The target is Head decoration protein, with the sequence: MTPDQALASHRRMLAQAGSGAVLVRRYAGKGVSRAIVAEASALAKVTMYKPEQLVGGIVQGDRKAIVLVDPDAAVAPGQVALTAMLPLSNDDKLVISGREAAIQGVDDQARRIHGVLIALEIQVRG

The starting binder is a nanobody, numbered sequentially along its chain: DVQLVESGGGVVQPGGSLRLSCVASGYFSSIYDMGWYRQAPGKEREKVAHIRSDGSTNYADSAKGRFTISRDESKNTVYLQMNSLRPEDTAAYYCRAEGIFDDEPYWGQGTLVTVSS

The predicted pose of the binder on its target:
Amino acid sequence: MTPDQALASHRRMLAQAGSGAVLVRRYAGKGVSRAIVAEASALAKVTMYKPEQLVGGIVQGDRKAIVLVDPDAAVAPGQVALTAMLPLSNDDKLVISGREAAIQGVDDQARRIHGVLIALEIQVRG
Amino acid sequence: DVQLVESGGGVVQPGGSLRLSCVASGYFSSIYDMGWYRQAPGKEREKVAHIRSDGSTNYADSAKGRFTISRDESKNTVYLQMNSLRPEDTAAYYCRAEGIFDDEPYWGQGTLVTVSS
Repeated sequence: MTPDQALASHRRMLAQAGSGAVLVRRYAGKGVSRAIVAEASALAKVTMYKPEQLVGGIVQGDRKAIVLVDPDAAVAPGQVALTAMLPLSNDDKLVISGREAAIQGVDDQARRIHGVLIALEIQVRG
Repeated sequence: DVQLVESGGGVVQPGGSLRLSCVASGYFSSIYDMGWYRQAPGKEREKVAHIRSDGSTNYADSAKGRFTISRDESKNTVYLQMNSLRPEDTAAYYCRAEGIFDDEPYWGQGTLVTVSS
């Protein structure tokens, strides 16, 4: 399977599963000057961690977001492509169902097809 | 969902060879990592080897130099060539696969390898 075939397949799978878009949000500045400086929409699958997965820095109530990295996704007015925000860090936020969650970790290495990044795995809290 | 079926296990003498196969079937997510784990009686399941979609491989120290993992992407099959087998290689060998949008890995049923005189 090629990276393009993997991407197309996962767009269809996420659409069929009724998965919504998440928003990746980046802030800059401190205190009253803290402001959103970038946002990107992406399709994602969001699940809860199972009790046996609550090890290391993963705590009850955390969620796992598997976020599609689609370089061909349409970019809404006022947003940027998700690829323009990579790499993400724990200073970034993920907005799920209209509510902001803190990023606790990002795996941008594993979910690749022939070396091409297809998805991020993001641990979120909140 | 993905189904994994292992084959190729059996009984061999020390110094012998076996080739394990694991065929992946089904479809919901592209598989980005396939590999082999093993579990000896009374021990924890441990990694043996994996191969990623780009062909890159990773081996446990106990497997390096003796075992070779390879993939036939056209058949959705991963192989483990096991050479210079030792009695401590006796275990149930399990195929594992990870899909791009799957939040849990898939496991096969296991195939038994016994190395004894």

All structures and binding effects here are computed predictions, not experimental measurements.

Problem 1. True or false: Y32F with D103E would cost the binder some of its binding.

Solution. True, binding is predicted to fall. In the parent, the best design so far, Tyr32 of CDR1 rests against target Ala110 and Arg111, while Asp103 of CDR3 hydrogen-bonds to target Thr47 and, through its backbone, Lys64. The variant cannot be placed reliably, and this round does not separate the edits. Neither is kept.

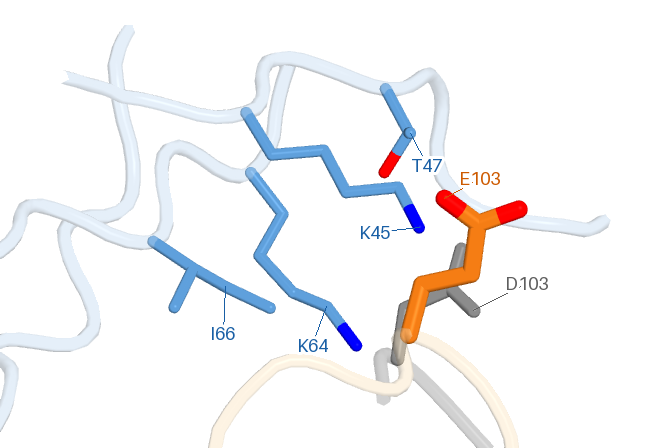
D103E is shown with target Lys45, Thr47 and Lys64, the old side chain in gray, the new in orange and the target residues in blue. Dashes in these pictures mark polar contacts in a single prediction; only those that persist from model to model count as bonds in the text.

Problem 2. Suppose we introduce S30D and I100F. What happens to binding?

Solution. Predicted binding drops sharply, so the parent stays. Its Ser30 makes a backbone hydrogen bond to target His10 and touches Ile113. Its Ile100 nestles among target His10, Arg111, Arg112, Ile113 and Ile118. An added charge or a larger ring could disturb this shared patch, but the variant gives no dependable structure to check.

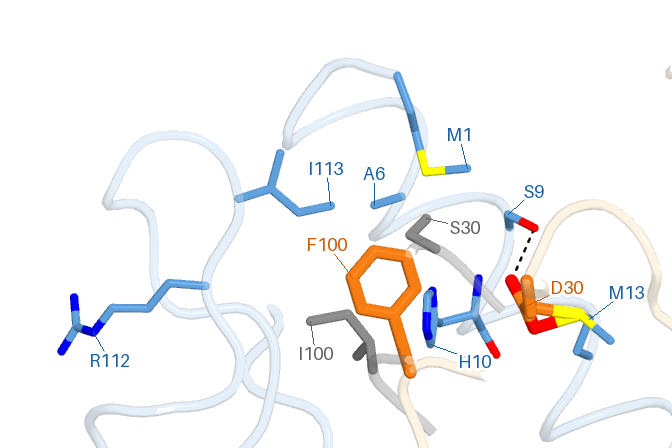
I100F and S30D appear with target His10, Met13, Arg112 and Ile113.

Problem 3. Is binding gained or reduced with D54F?

Solution. Reduced, by prediction, and the edit is dropped. Asp54 of CDR2 lies against target His114, whereas the phenylalanine variant has no well-defined position on the target. A large aromatic group may be too much for this spot.

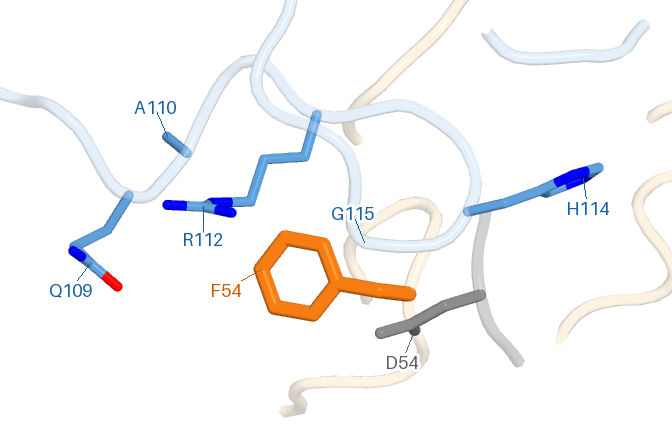
D54F is drawn with target Arg112, His114 and Gly115.

Problem 4. Does D103E alone leave binding intact?

Solution. Yes, predicted binding is essentially untouched, and the parent stands. The longer acid forms a salt bridge with target Lys45 and keeps the backbone bond to Lys64, but its hydrogen bond to Thr47 becomes simple packing. Gain and loss plausibly cancel. The decline in round 1 therefore seems to involve Y32F, alone or in combination.

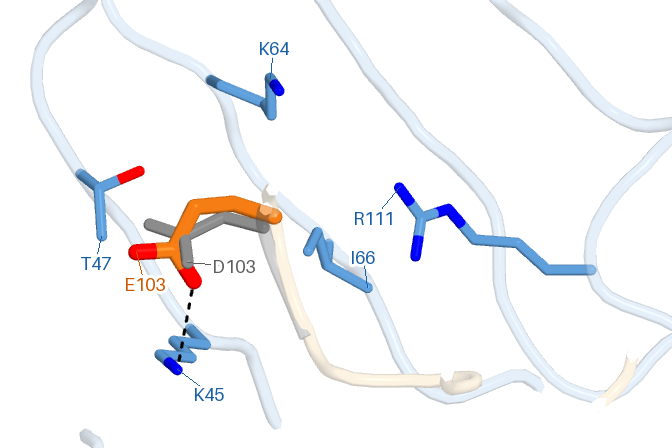
D103E is seen among target Lys45, Thr47, Lys64 and Ile66.

Problem 5. If we introduce S30Y and F101N, should we expect the binder to improve?

Solution. No, expect a decline, and both edits are discarded. Phe101 of CDR3 sits among target His10, Met13, Leu14, Ile66, Leu68 and Ala119. A small, polar asparagine probably covers this largely hydrophobic surface poorly. Tyrosine at binder position 30 might also crowd target His10, and with no reliable complex, the cause stays open.

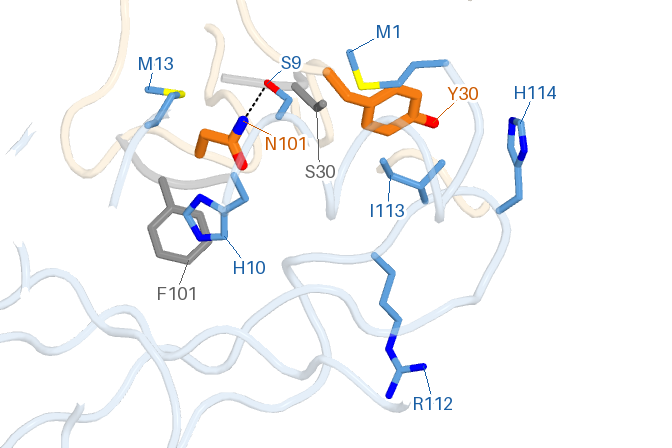
F101N and S30Y are shown with target His10, Met13 and Ile113.

Problem 6. True or false: S30T with Y32M would weaken binding.

Solution. True, modelled binding weakens, and the parent remains. Threonine adds a branch where binder Ser30 meets target His10 and Ile113. Methionine removes the flat ring lying against target Ala110 and Arg111. Either could spoil the fit, but the variant's contacts are too uncertain to tell.

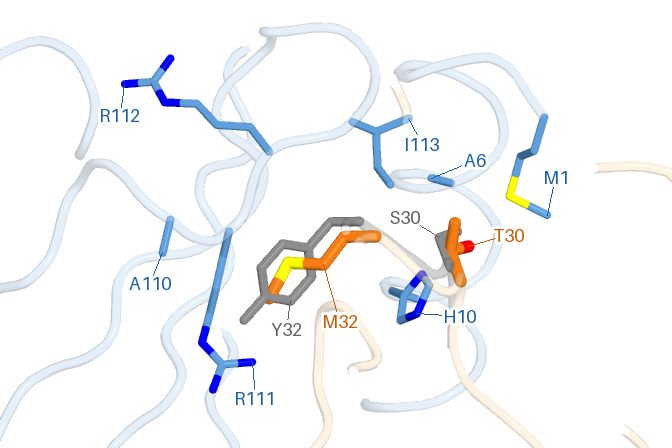
S30T and Y32M appear with target His10, Ala110, Arg111 and Ile113.

Problem 7. What happens to binding if S30A, S53L and D54K go in together?

Solution. Computed binding decreases greatly, and none is kept. In the parent, Ser53 of CDR2 hydrogen-bonds to the target backbone at Arg112 and His114, which a leucine side chain cannot do. The binder also loses a hydroxyl near target His10 and reverses a charge near His114. No convincing complex emerges, and any of these changes may contribute.

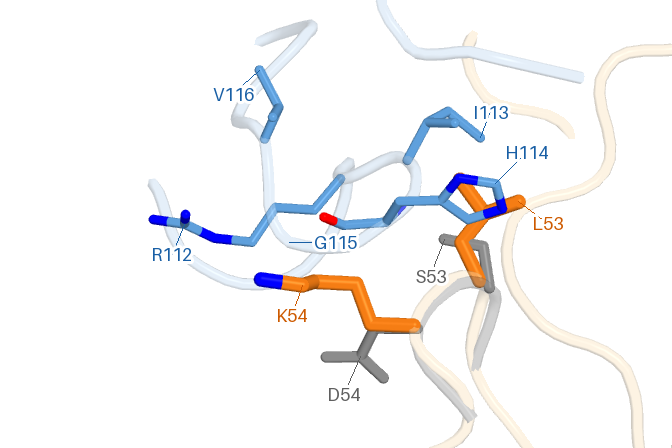
S53L and D54K, overlaid on the parent's pose, are shown with target Arg112, Ile113, His114 and Gly115.

Problem 8. Is binding gained or reduced with Y27R, S29W and Y32F?

Solution. Gained, in the prediction, and this CDR1 variant becomes the parent. Binder Tyr27 has no lasting contact, but Arg27 leans on target Met13. Binder Ser29 hydrogen-bonds to target His10, whereas Trp29 spreads over Met1, Ser9, His10 and Met13. Binder Phe32 keeps the tyrosine's contacts with target Ala110 and Arg111.

Elsewhere in the binder, Ser30 shifts its packing from target Ile113 to His10, Ile100 leaves target Arg112, and Asp102 loses its backbone bond to target Arg111. Wider coverage of the target's N-terminal helix plausibly outweighs these losses, though this round isolates no single edit.

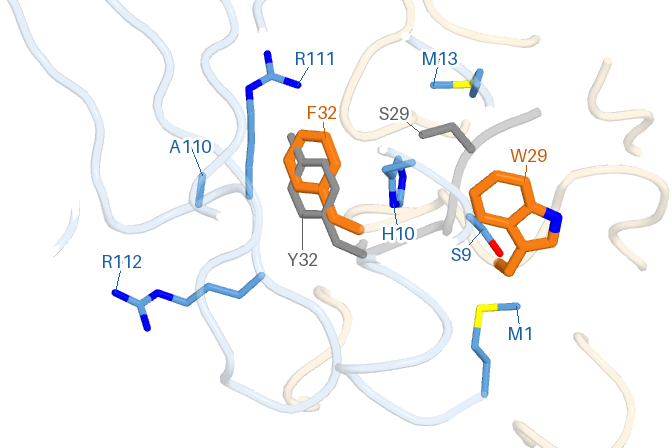
Y32F and S29W are drawn with target Met1, Ser9, His10, Met13, Ala110 and Arg111.

Problem 9. Do I31V and G99L leave binding intact?

Solution. Yes, and they are predicted to improve it, so both join the parent. Binder residue 31 only grazes target Ile113 before and after, and Leu99 makes the same backbone bond to target Arg111 as Gly99. Binder Ser30 gains a hydrogen bond to target His10. The edited residues' own contacts do not explain the improvement, which may come from loop shape or stiffness.

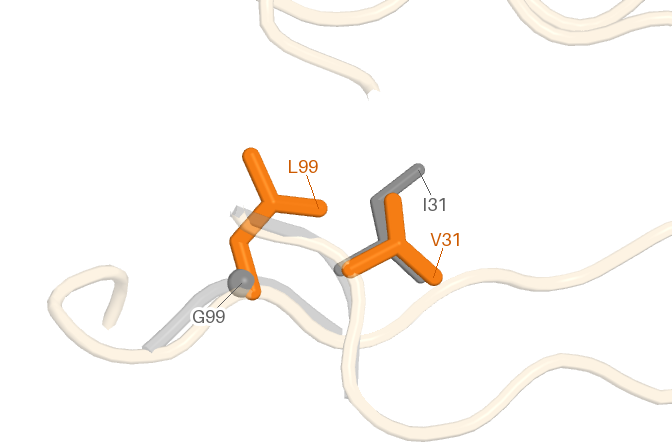
G99L and I31V are shown, with no target residue near enough to draw.

Problem 10. With F32W, S53H and F101T, should we expect a better binder?

Solution. No, expect a steep decline, and the parent stands. Tryptophan enlarges the ring beside target Ala110 and Arg111, and histidine replaces the small serine bonded to the target backbone. Threonine offers far less surface than binder Phe101 to the hydrophobic patch around target Leu14, Ile66 and Leu68. Each is a plausible cause, but the variant cannot be positioned with confidence.

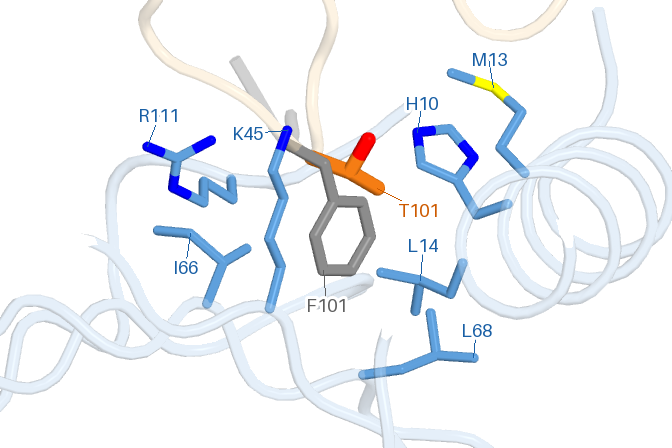
F101T is seen with target His10, Met13, Leu14, Ile66 and Leu68.

Problem 11. True or false: I100W, F101M and D103S together would cost some binding.

Solution. True, the predicted loss is large, and all are discarded. These CDR3 edits put a bulky ring where isoleucine fits beside target Ile113 and Ile118, swap the neighboring phenylalanine for a flexible chain, and remove the acid that bonds to target Thr47. The loop probably no longer matches the surface, although its new contacts are unresolved.

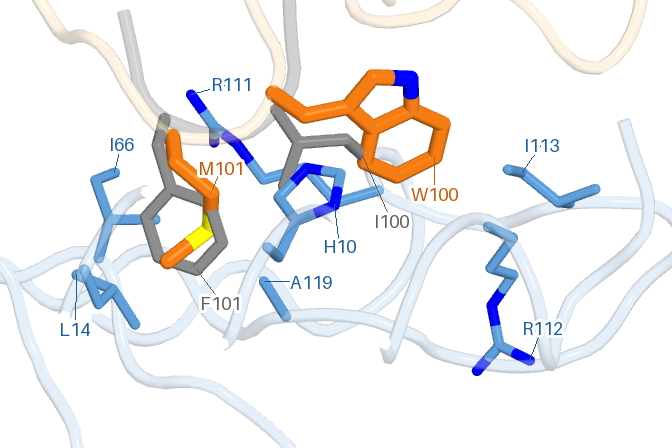
F101M and I100W appear with target His10, Leu14, Ile66, Arg111 and Ile113.

Problem 12. Suppose we make only W29M. What happens to binding?

Solution. It is predicted to decrease greatly, so Trp29 stays. In the current parent its ring covers target Met1, Ser9 and His10, while methionine reaches only Met1. Binder Arg27 also loses touch with target Met13. This single edit suggests that hydrophobicity is not enough here, and that the broad, rigid face of tryptophan matters.

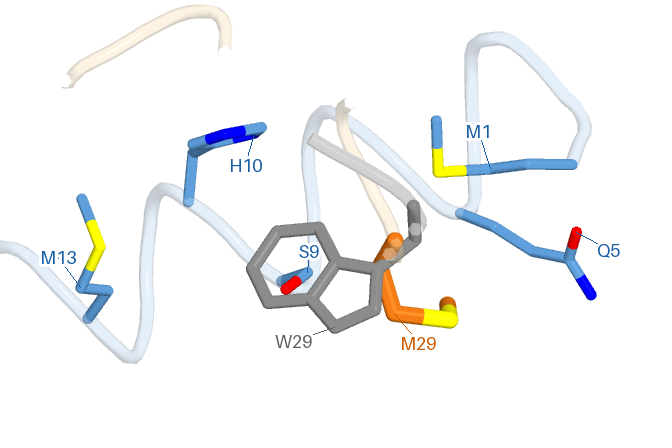
W29M is shown with target Met1, Ser9, His10 and Met13.

Problem 13. On the current parent, is binding gained or reduced with S30D and I100F?

Solution. Reduced, as modelled, and the pair is again rejected. Binder Asp30 still bonds to target His10, Phe100 keeps the isoleucine's partners, and Glu98 gains a salt bridge to target Arg111. However, binder Trp29 comes away from target Ser9 and His10, and binder Ser53 loses its bond to the backbone of target His114. The larger residues seem to hold their places at their neighbors' expense.

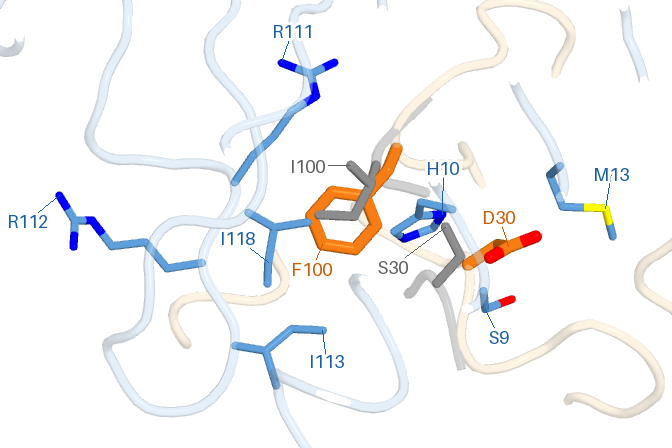
I100F and S30D are drawn with target His10, Arg111, Ile113 and Ile118.

Problem 14. Do R27Q, V31I and F32E leave binding intact?

Solution. No, they severely impair predicted binding, and the parent is retained. Glutamine replaces the arginine resting on target Met13, isoleucine returns to a marginal contact with target Ile113, and glutamate replaces the ring against target Ala110 and Arg111. An acid might seem to suit that arginine, yet the ring's packing may matter more. Without a trustworthy structure or separate edits, this remains a guess.

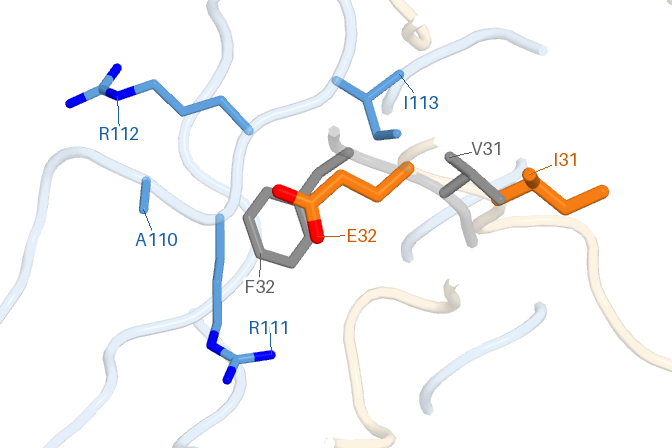
F32E and V31I appear with target Ala110, Arg111, Arg112 and Ile113.

Problem 15. If we introduce W29D, should we expect improvement?

Solution. No, expect a large decline, so tryptophan is kept. Binder Asp29 touches only target Met1, giving up Ser9 and His10, and binder Ser30 loses its hydrogen bond to His10. Since a charged and a hydrophobic replacement both fare badly, the likely common cause is the missing ring.

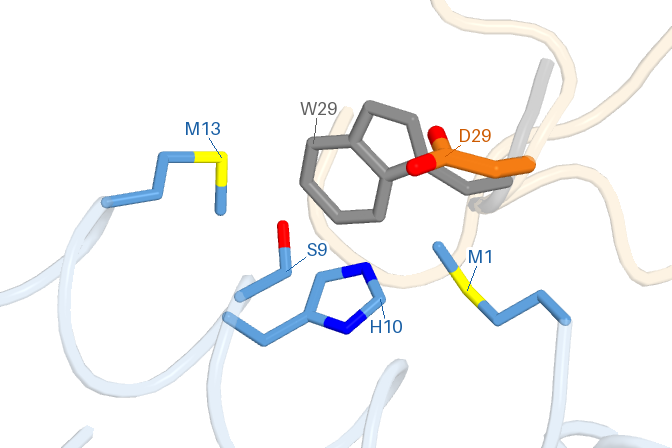
W29D is seen with target Met1, Ser9, His10 and Met13.

Problem 16. True or false: D54P would cost the binder some of its binding.

Solution. False, it is predicted to gain binding, and the edit is kept. In this parent Asp54 only brushes target Gly115, whereas Pro54 settles against it. Binder Ser53 trades a hydrogen bond to the backbone of target Arg112 for one to that of Gly115, and now packs against Arg112. Compact proline may hold CDR2 in a favorable shape, which the bulky phenylalanine of round 3 presumably cannot.

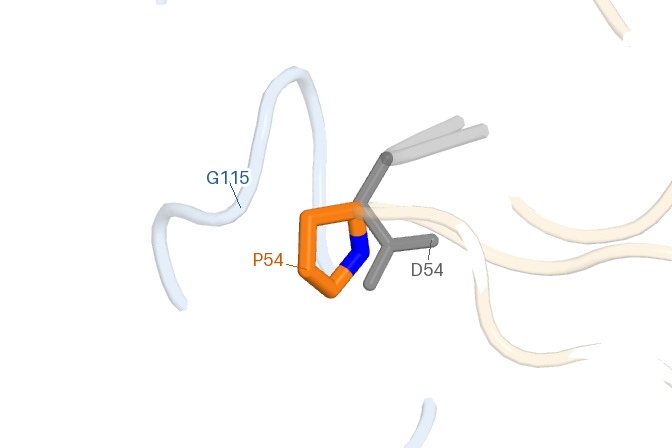
D54P is shown beside target Gly115.

The best design overall carries Y27R, S29W, I31V, Y32F, D54P and G99L. Its interface is modelled with confidence, and it is predicted to bind far better than the start.

Its sequence is: DVQLVESGGGVVQPGGSLRLSCVASGRFWSVFDMGWYRQAPGKEREKVAHIRSPGSTNYADSAKGRFTISRDESKNTVYLQMNSLRPEDTAAYYCRAELIFDDEPYWGQGTLVTVSS

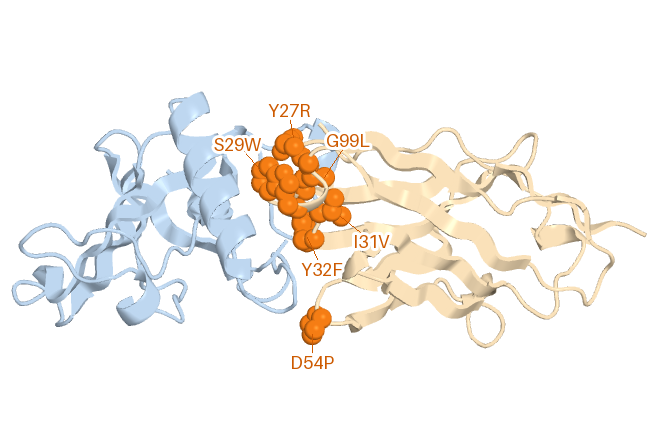
The whole final complex shows the target in pale blue and the binder in pale orange, with side chains that differ from the start as orange spheres.

What, then, does this target want from a binder? The predictions favor a hydrophobic center in CDR3, with Ile100 among target His10, Arg111, Ile113 and Ile118, and Phe101 on the patch around target Met13, Leu14, Ile66 and Leu68. Beside them, binder Asp103 bonds to target Thr47, with glutamate doing about as well, and binder Glu104 pairs with target Lys50.

In CDR1, the clearest predicted preference is for tryptophan at 29, spread over the target's N-terminal helix. Arg27, a small Ser30 and an aromatic Phe32 accompany it, while Val31 and CDR3's Leu99 are supported only as a pair. In CDR2, the predictions favor compact residues along the target loop from Arg112 to Gly115: serine at 53 to bond to its backbone and proline at 54 to pack against it.

The predictions argue against giving up the ring at binder position 29 or placing phenylalanine at 54. Less directly, since those edits come in groups, they disfavor enlarging 30, 53 or 100 and removing the ring at 32 or 101. New salt bridges bring no predicted gain in the variants that form them, so preserving close packing appears to come first.